# Refining a nanobody against a bacterial DUF3820 family protein

The starting design is a 116-residue nanobody (VHH) that sits against helices of its target, a bacterial DUF3820 family protein or one domain of it. All structures and outcomes here are computed, with no experiment to confirm them.

Target sequence: MQENGLNPQLLKDLVKMQMPFGKYKGRILCDLPVSYLEWFDAKGYPDGKLGMLLQTMHVIKINGLEDLLKPLKR

Starting design: QVQLVESGGGLVQPGGRLRLSCAASGFTGPIRLMQWYRQSPGTERELVAAIIILPGITDYGDSVKGRFTISRDNAKTTVYLEMNSLKPEDTATYYCSATITRETYWGRGTQVTVSS

This is the structural model for those sequences.
Amino acid sequence: MQENGLNPQLLKDLVKMQMPFGKYKGRILCDLPVSYLEWFDAKGYPDGKLGMLLQTMHVIKINGLEDLLKPLKR
Amino acid sequence: QVQLVESGGGLVQPGGRLRLSCAASGFTGPIRLMQWYRQSPGTERELVAAIIILPGITDYGDSVKGRFTISRDNAKTTVYLEMNSLKPEDTATYYCSATITRETYWGRGTQVTVSS
């Protein structure tokens, strides 16, 4: 049963997926600088999954929720 | 105009249950994070539960894990804290907060007292 499948997969993507374009192309999403995420927040996030991941990462960083990611970085 | 209204607090015996609600209104942008905190006199304010509204990711303080559940309604303007297996140590004022981007708004709190 996939009770936590979507939530864990989104968090797993943050620690494994690379930024596909822009100034930080190739950088793991959870390692993007907060200033870059804030730039997206101001101008608008990309459509689709990448946009959801970036918005989620911004929320995590500015609210001190990085503990959500800690188990997945191992 | 911006309001967070907590409700559902009260007096309950150990082992009991309560459901807190926090209704948000007057916000001009999408709420991104809602949280429950608690504080007893003489202690530091403690994170109880958090929900990242989209996509609905939840997190909990260690002392309440497995006993408390945070959830949201379909309109995403109200969050709930279902509290089970309550202990005297859970006695506190419970506060709701809502965050849009960097700005965090707080409710006035609701008292929960767990006493035999």

Numbering is sequential along each chain, not by an antibody scheme.

In CDR1, Arg32 forms a salt bridge with target Asp41 and leans on Val59, while Leu33 meets target Asn63 and Leu65. In CDR2, Ile52, Pro55, Ile57 and Asp59 cover a largely hydrophobic surface that includes target Leu10, Leu11, Ile60 and Leu68. In CDR3, Arg102 pairs with target Glu38 and rests on Ile62. Each candidate changes the current lead, initially this design, and is compared with it.

## Candidate 1

Is leucine in place of Thr58 beneficial, detrimental or neutral?

Prediction: Strongly detrimental.

This CDR2 threonine only grazes target Leu68, and with leucine the nanobody has no reliable placement. So slight a contact does not explain the loss.

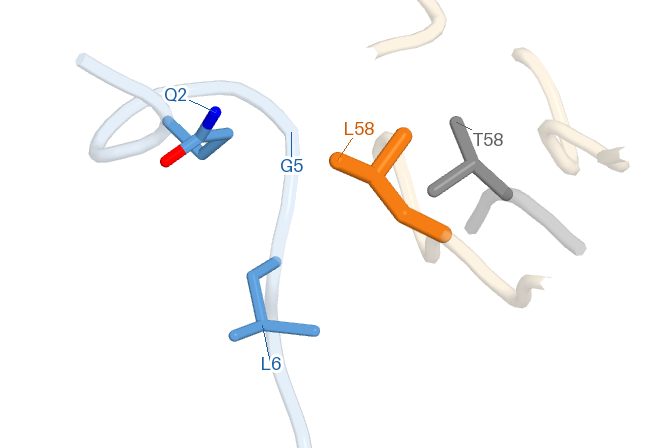
Leucine in place of Thr58 near target Gln2, Gly5 and Leu6, with old side chains gray, new ones orange and target residues blue. Only one of the repeated predictions is pictured each time, with dashes for its possible hydrogen bonds; only those that persist from model to model count as bonds in the text.

## Candidate 2

Do isoleucine in place of Thr101 and threonine in place of Arg102 make a poorer binder?

Prediction: Yes, a poorer binder.

In CDR3, Thr101 brushes target Asp41, His58 and Ile62. Threonine at 102 cannot reproduce arginine's salt bridge to target Glu38, which may contribute, but the changes come together and the binding mode is uncertain.

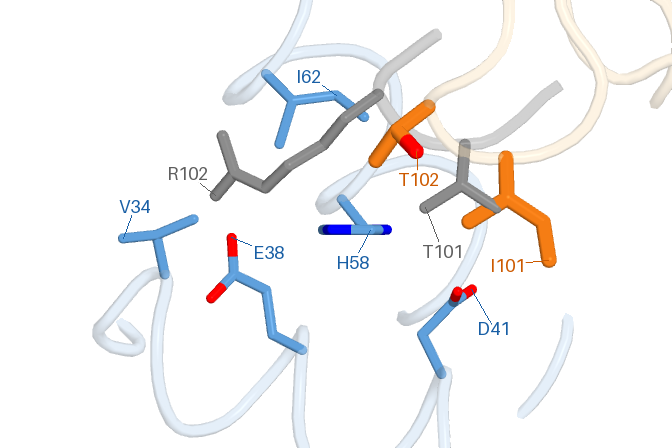
Isoleucine in place of Thr101 and threonine in place of Arg102, near target Glu38, Asp41 and Ile62.

## Candidate 3

What is the expected effect of valine in place of Ile57 and histidine in place of Arg102?

Prediction: Greatly diminished binding.

Ile57 lies against target Asn7, Leu11 and Leu68, and Arg102 reaches target Glu38. Both replacements are shorter, but no dependable complex emerges to show which matters.

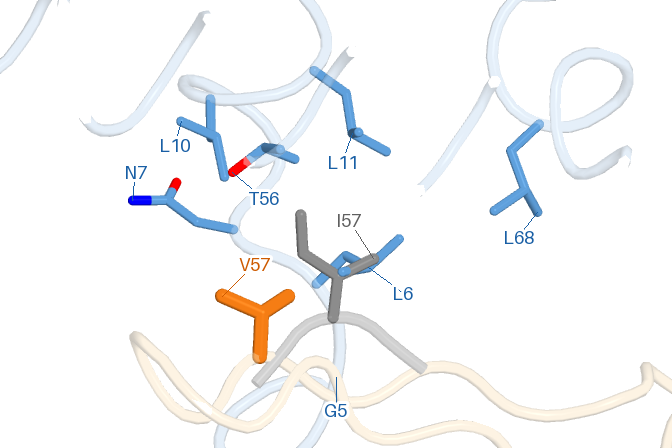
Valine in place of Ile57, near target Asn7, Leu11 and Leu68.

## Candidate 4

Which label fits valine in place of Leu54 with tyrosine in place of Gly56: beneficial, detrimental or neutral?

Prediction: Strongly detrimental.

In CDR2, Leu54 skims target Thr56 and Gly56 skims target Asn7. The candidate finds no convincing position. A bulky ring replacing glycine could disturb the loop, though that change is not tested alone.

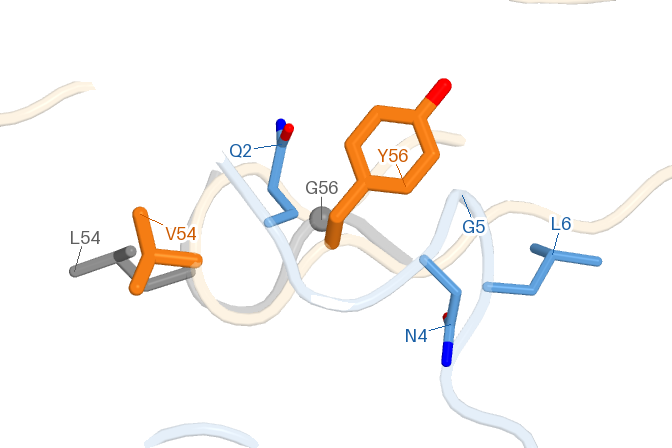
Valine in place of Leu54 and tyrosine in place of Gly56, near target Gln2, Asn4 and Leu6.

## Candidate 5

With isoleucine in place of Thr99 and asparagine in place of Arg102, is the nanobody a poorer binder?

Prediction: Yes, much poorer.

Thr99, in CDR3, hardly reaches target Asn63. Asparagine lacks the length and charge that arginine offers target Glu38, but with paired changes and an unresolved placement, the cause stays open.

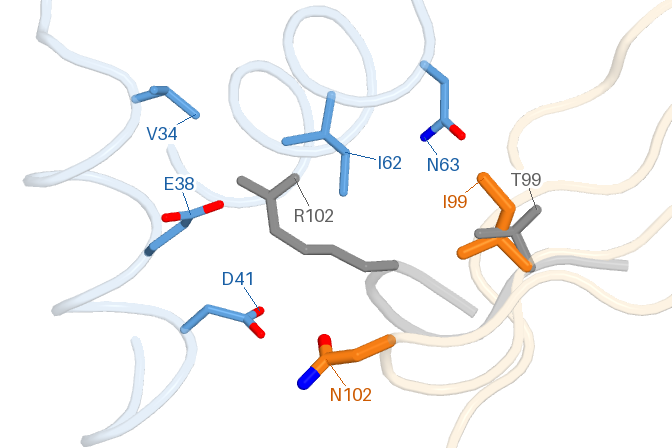
Isoleucine in place of Thr99 and asparagine in place of Arg102, overlaid on the earlier pose near target Glu38, Ile62 and Asn63.

## Candidate 6

How should glutamine in place of Arg32 and isoleucine in place of Thr58 affect binding?

Prediction: They are expected to diminish it sharply.

Neutral glutamine cannot keep the salt bridge to target Asp41, and isoleucine removes a hydroxyl near target Leu68. Either could matter, and the modelled arrangement is too doubtful to say.

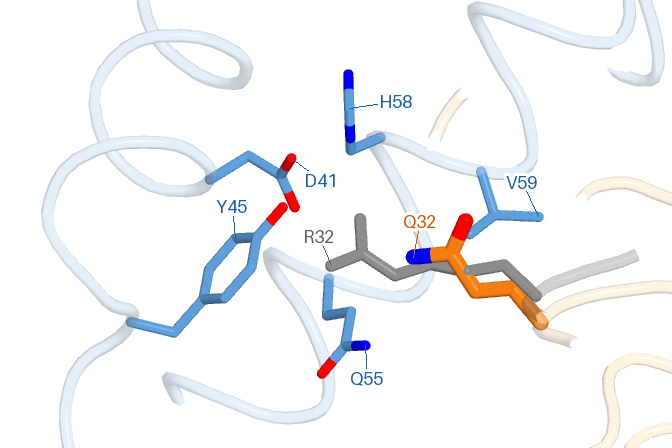
Glutamine in place of Arg32, near target Asp41 and Val59.

## Candidate 7

Beneficial, detrimental or neutral: asparagine in place of Ile52?

Prediction: Strongly detrimental.

Ile52 nestles against target Val59, Ile60 and Leu65, and this change alone leaves no trustworthy complex. Those hydrocarbon side chains offer an amide no hydrogen-bond partners, so burying it is probably costly.

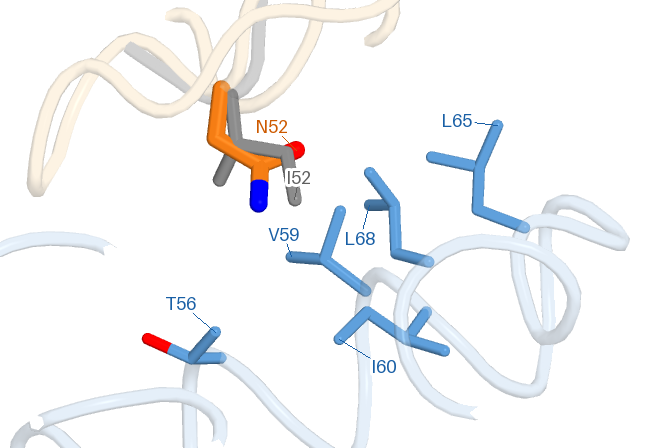
Asparagine in place of Ile52, overlaid on the earlier pose near target Val59, Ile60 and Leu65.

## Candidate 8

Do lysine in place of Arg32, serine in place of Pro55 and leucine in place of Ile57 make a poorer binder?

Prediction: No, a better one, which becomes the current lead.

Lys32 preserves the contacts with target Asp41 and Val59. Ser55 only brushes target Leu10, where proline rested, but Leu57 picks up that residue, keeping Asn7 and Leu11 and leaving Leu68. The unchanged Leu54 now meets target Met52 and Gln55. The loop seems better seated, though no single change can take the credit.

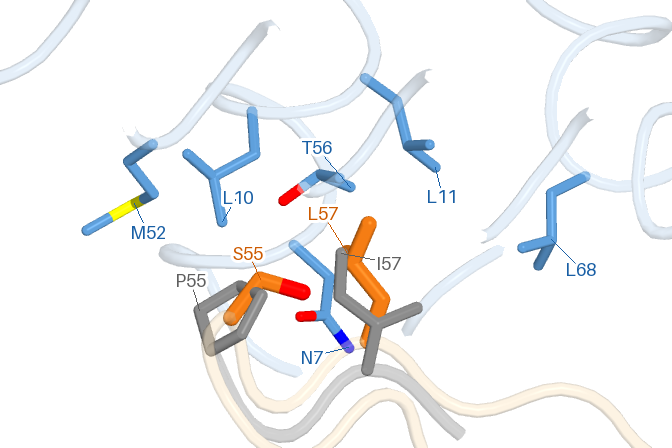
Serine in place of Pro55 and leucine in place of Ile57, near target Asn7, Leu10 and Leu11.

## Candidate 9

In short, what should leucine in place of Asp59 do to binding?

Prediction: Enhance it greatly, making this the current lead.

Aspartate holds a charge against target Leu68, whereas leucine engages target Ile60, Leu65 and Leu68. Matching this oily patch probably drives the gain.

The nanobody also shifts. Ser55 gains packing on target Met52 and a hydrogen bond to target Thr56, which Leu57 now touches too. The improvement comes even though Lys32 loses target Asp41 and Val59, and Ile52 loses target Leu65.

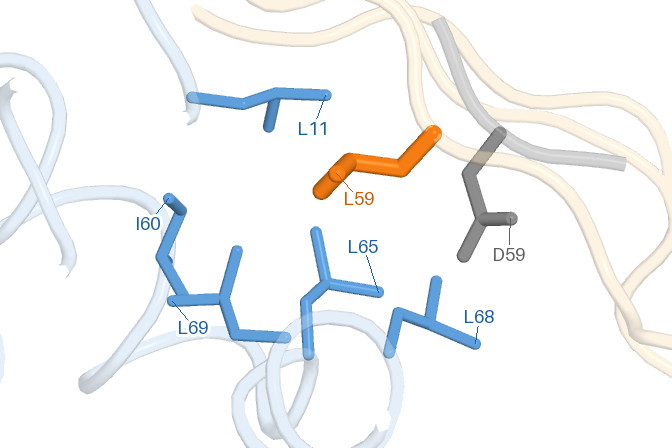
Leucine in place of Asp59, near target Ile60, Leu65 and Leu68.

## Candidate 10

Would you call serine in place of Leu57 beneficial, detrimental or neutral?

Prediction: Strongly detrimental.

Leucine spans target Leu10, Leu11 and Thr56, while serine retains only Leu11. Binder Leu59 gains target Leu11, but Ser55 stops packing against target Thr56. A small polar side chain apparently leaves this hydrophobic site underfilled.

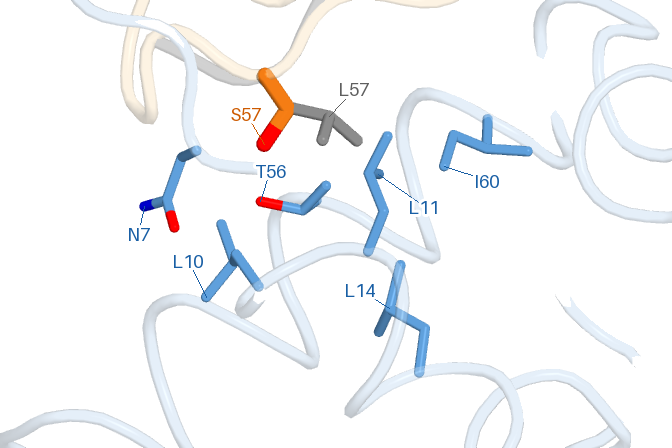
Serine in place of Leu57, near target Leu10, Leu11 and Thr56.

## Candidate 11

Is binding poorer with isoleucine in place of Leu33, glutamate in place of Leu54 and glutamine in place of Leu57?

Prediction: Yes, far poorer.

Leu33 rests on target Val59, Asn63 and Leu65, Leu54 on target Met52 and Gln55, and Leu57 on target Leu10, Leu11 and Thr56. No credible placement survives. Polar groups at 54 and 57 plausibly spoil the packing, but the changes cannot be separated.

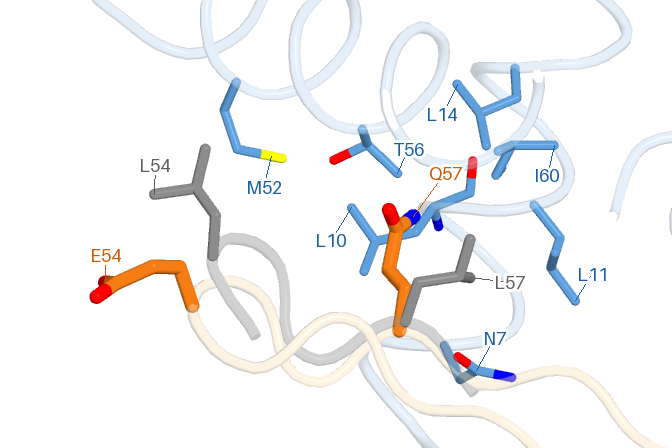
Glutamate in place of Leu54 and glutamine in place of Leu57, overlaid on the earlier pose near target Leu10, Leu11 and Met52.

## Candidate 12

What effect is expected from leucine in place of Thr58 and serine in place of Thr99?

Prediction: Enhanced binding, and both changes enter the current lead.

Thr58 by now hydrogen-bonds to target Asn7 through both backbone and side chain. Leucine keeps the backbone bond and trades the other for packing. Position 99 grazes target Asn63 before and after. The same leucine fares badly in candidate 1, so its value may depend on the rearranged interface or on the accompanying serine.

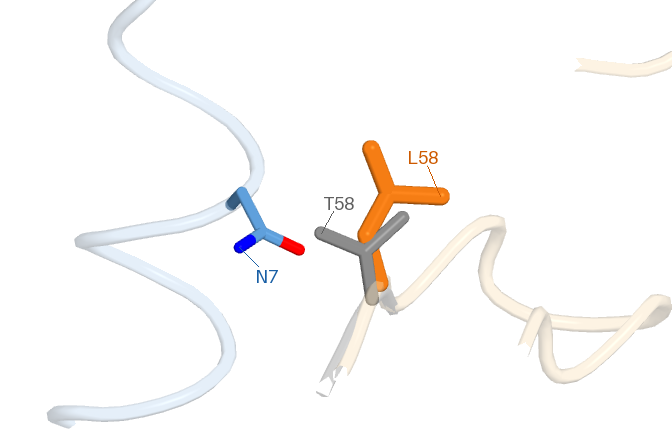
Leucine in place of Thr58, beside target Asn7.

## Candidate 13

Are arginine in place of Leu57 and valine in place of Leu59 beneficial, detrimental or neutral?

Prediction: Strongly detrimental.

The complex becomes uncertain. Arginine brings charge where leucine meets target Leu10 and Leu11, and valine has less reach toward target Leu65 and Leu68. Either mismatch could be responsible.

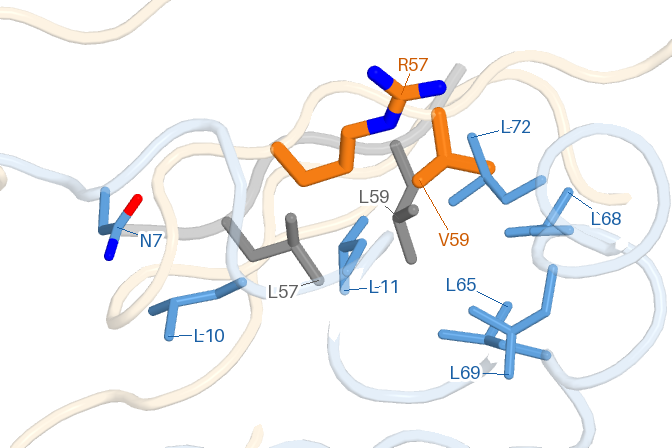
Arginine in place of Leu57 and valine in place of Leu59, near target Leu10, Leu11, Leu65 and Leu68.

## Candidate 14

Does glycine in place of Ser55 give a poorer binder?

Prediction: Yes, a much poorer one.

Serine lies against target Met52 and Thr56 and hydrogen-bonds to the latter. Glycine merely skims target Asn7, Leu10 and Met52. Binder Leu58 also lets go of target Asn7 and moves to Gly5, suggesting that serine helps position the whole loop.

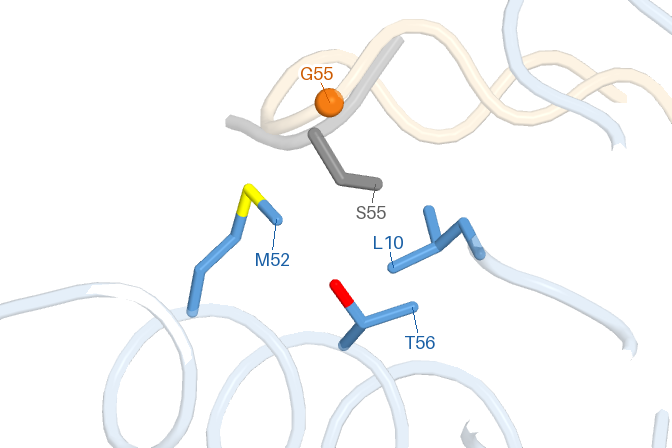
Glycine in place of Ser55, near target Leu10, Met52 and Thr56.

## Candidate 15

What should glycine in place of Ser55 and alanine in place of Gly56 do to binding?

Prediction: Diminish it greatly.

The hydrogen bond to target Thr56 again disappears, as does Leu58's hold on target Asn7. Position 56 exchanges faint contact with target Asn7 and Leu10 for faint contact with Leu6. Alanine does not appear to compensate for the missing serine.

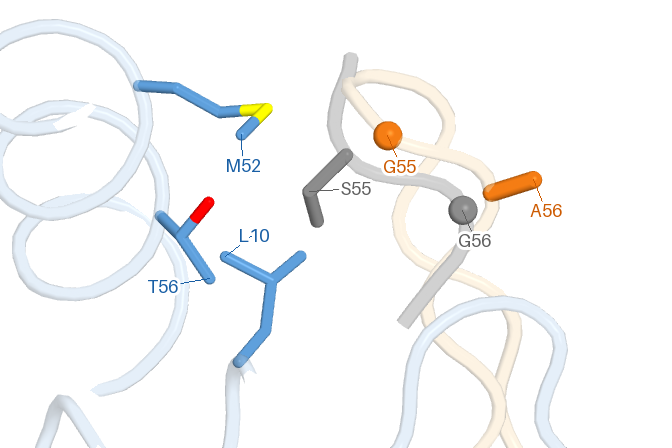
Glycine in place of Ser55 and alanine in place of Gly56, near target Leu10, Met52 and Thr56.

## Candidate 16

Choose beneficial, detrimental or neutral for valine in place of Leu54 and histidine in place of Arg102.

Prediction: Beneficial, so this becomes the current lead.

Valine keeps target Gln55 but gives up Met52, while binder Ser55 gains packing on target Leu10. Histidine stays on target Ile62 and replaces the salt bridge to Glu38 with a hydrogen bond. Neither change is isolated. Both appear in earlier losing pairs, so companion changes or the surrounding interface probably matter.

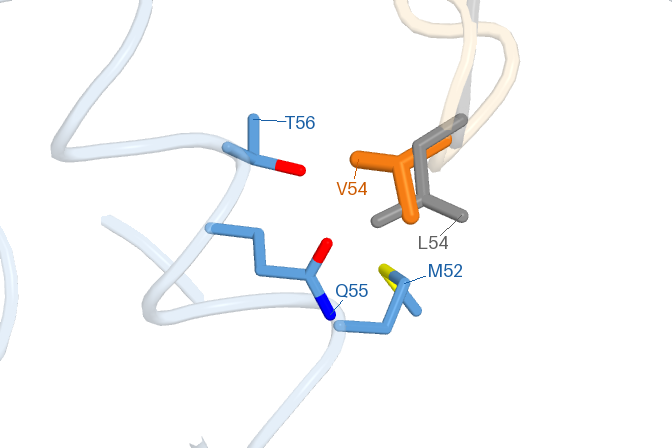
Valine in place of Leu54, near target Met52, Gln55 and Thr56.

## What the target wants

Candidate 16 is the best design overall, with a confidently modelled interface and far better predicted binding than the start. It carries Lys32, Val54, Ser55, Leu57, Leu58, Leu59, Ser99 and His102.

Final design: QVQLVESGGGLVQPGGRLRLSCAASGFTGPIKLMQWYRQSPGTERELVAAIIIVSGLLLYGDSVKGRFTISRDNAKTTVYLEMNSLKPEDTATYYCSASITHETYWGRGTQVTVSS

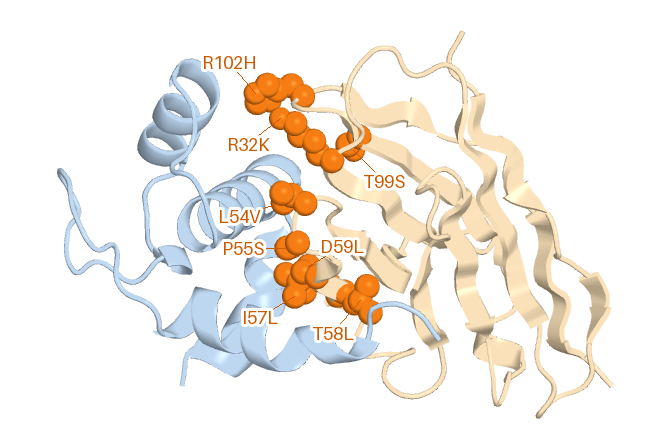
The final complex, with the target pale blue, the binder pale orange and side chains that differ from the start as orange spheres.

The predictions favor a hydrophobic CDR2 core: Ile52 against target Val59 and Ile60, Leu57 against target Leu10 and Leu11, and Leu59 against target Leu65 and Leu68. Binder Leu33 and framework Leu47 add packing on target Leu65.

They also favor well-placed hydrogen bonds, from the small Ser55 to target Thr56 and from the backbone of Leu58 to target Asn7. Lys32 pairs with target Asp41 again in the final design, and His102 bonds to target Glu38. These acidic sites seem to suit positive or hydrogen-bonding partners, although improvements occur even when either salt bridge is lost.

The clearest things to avoid, by these predictions, are asparagine at 52, glycine at 55, serine at 57 and aspartate at 59. More broadly, they favor keeping polar groups off the hydrophobic patches and judging changes at 54, 58 and 102 in their context.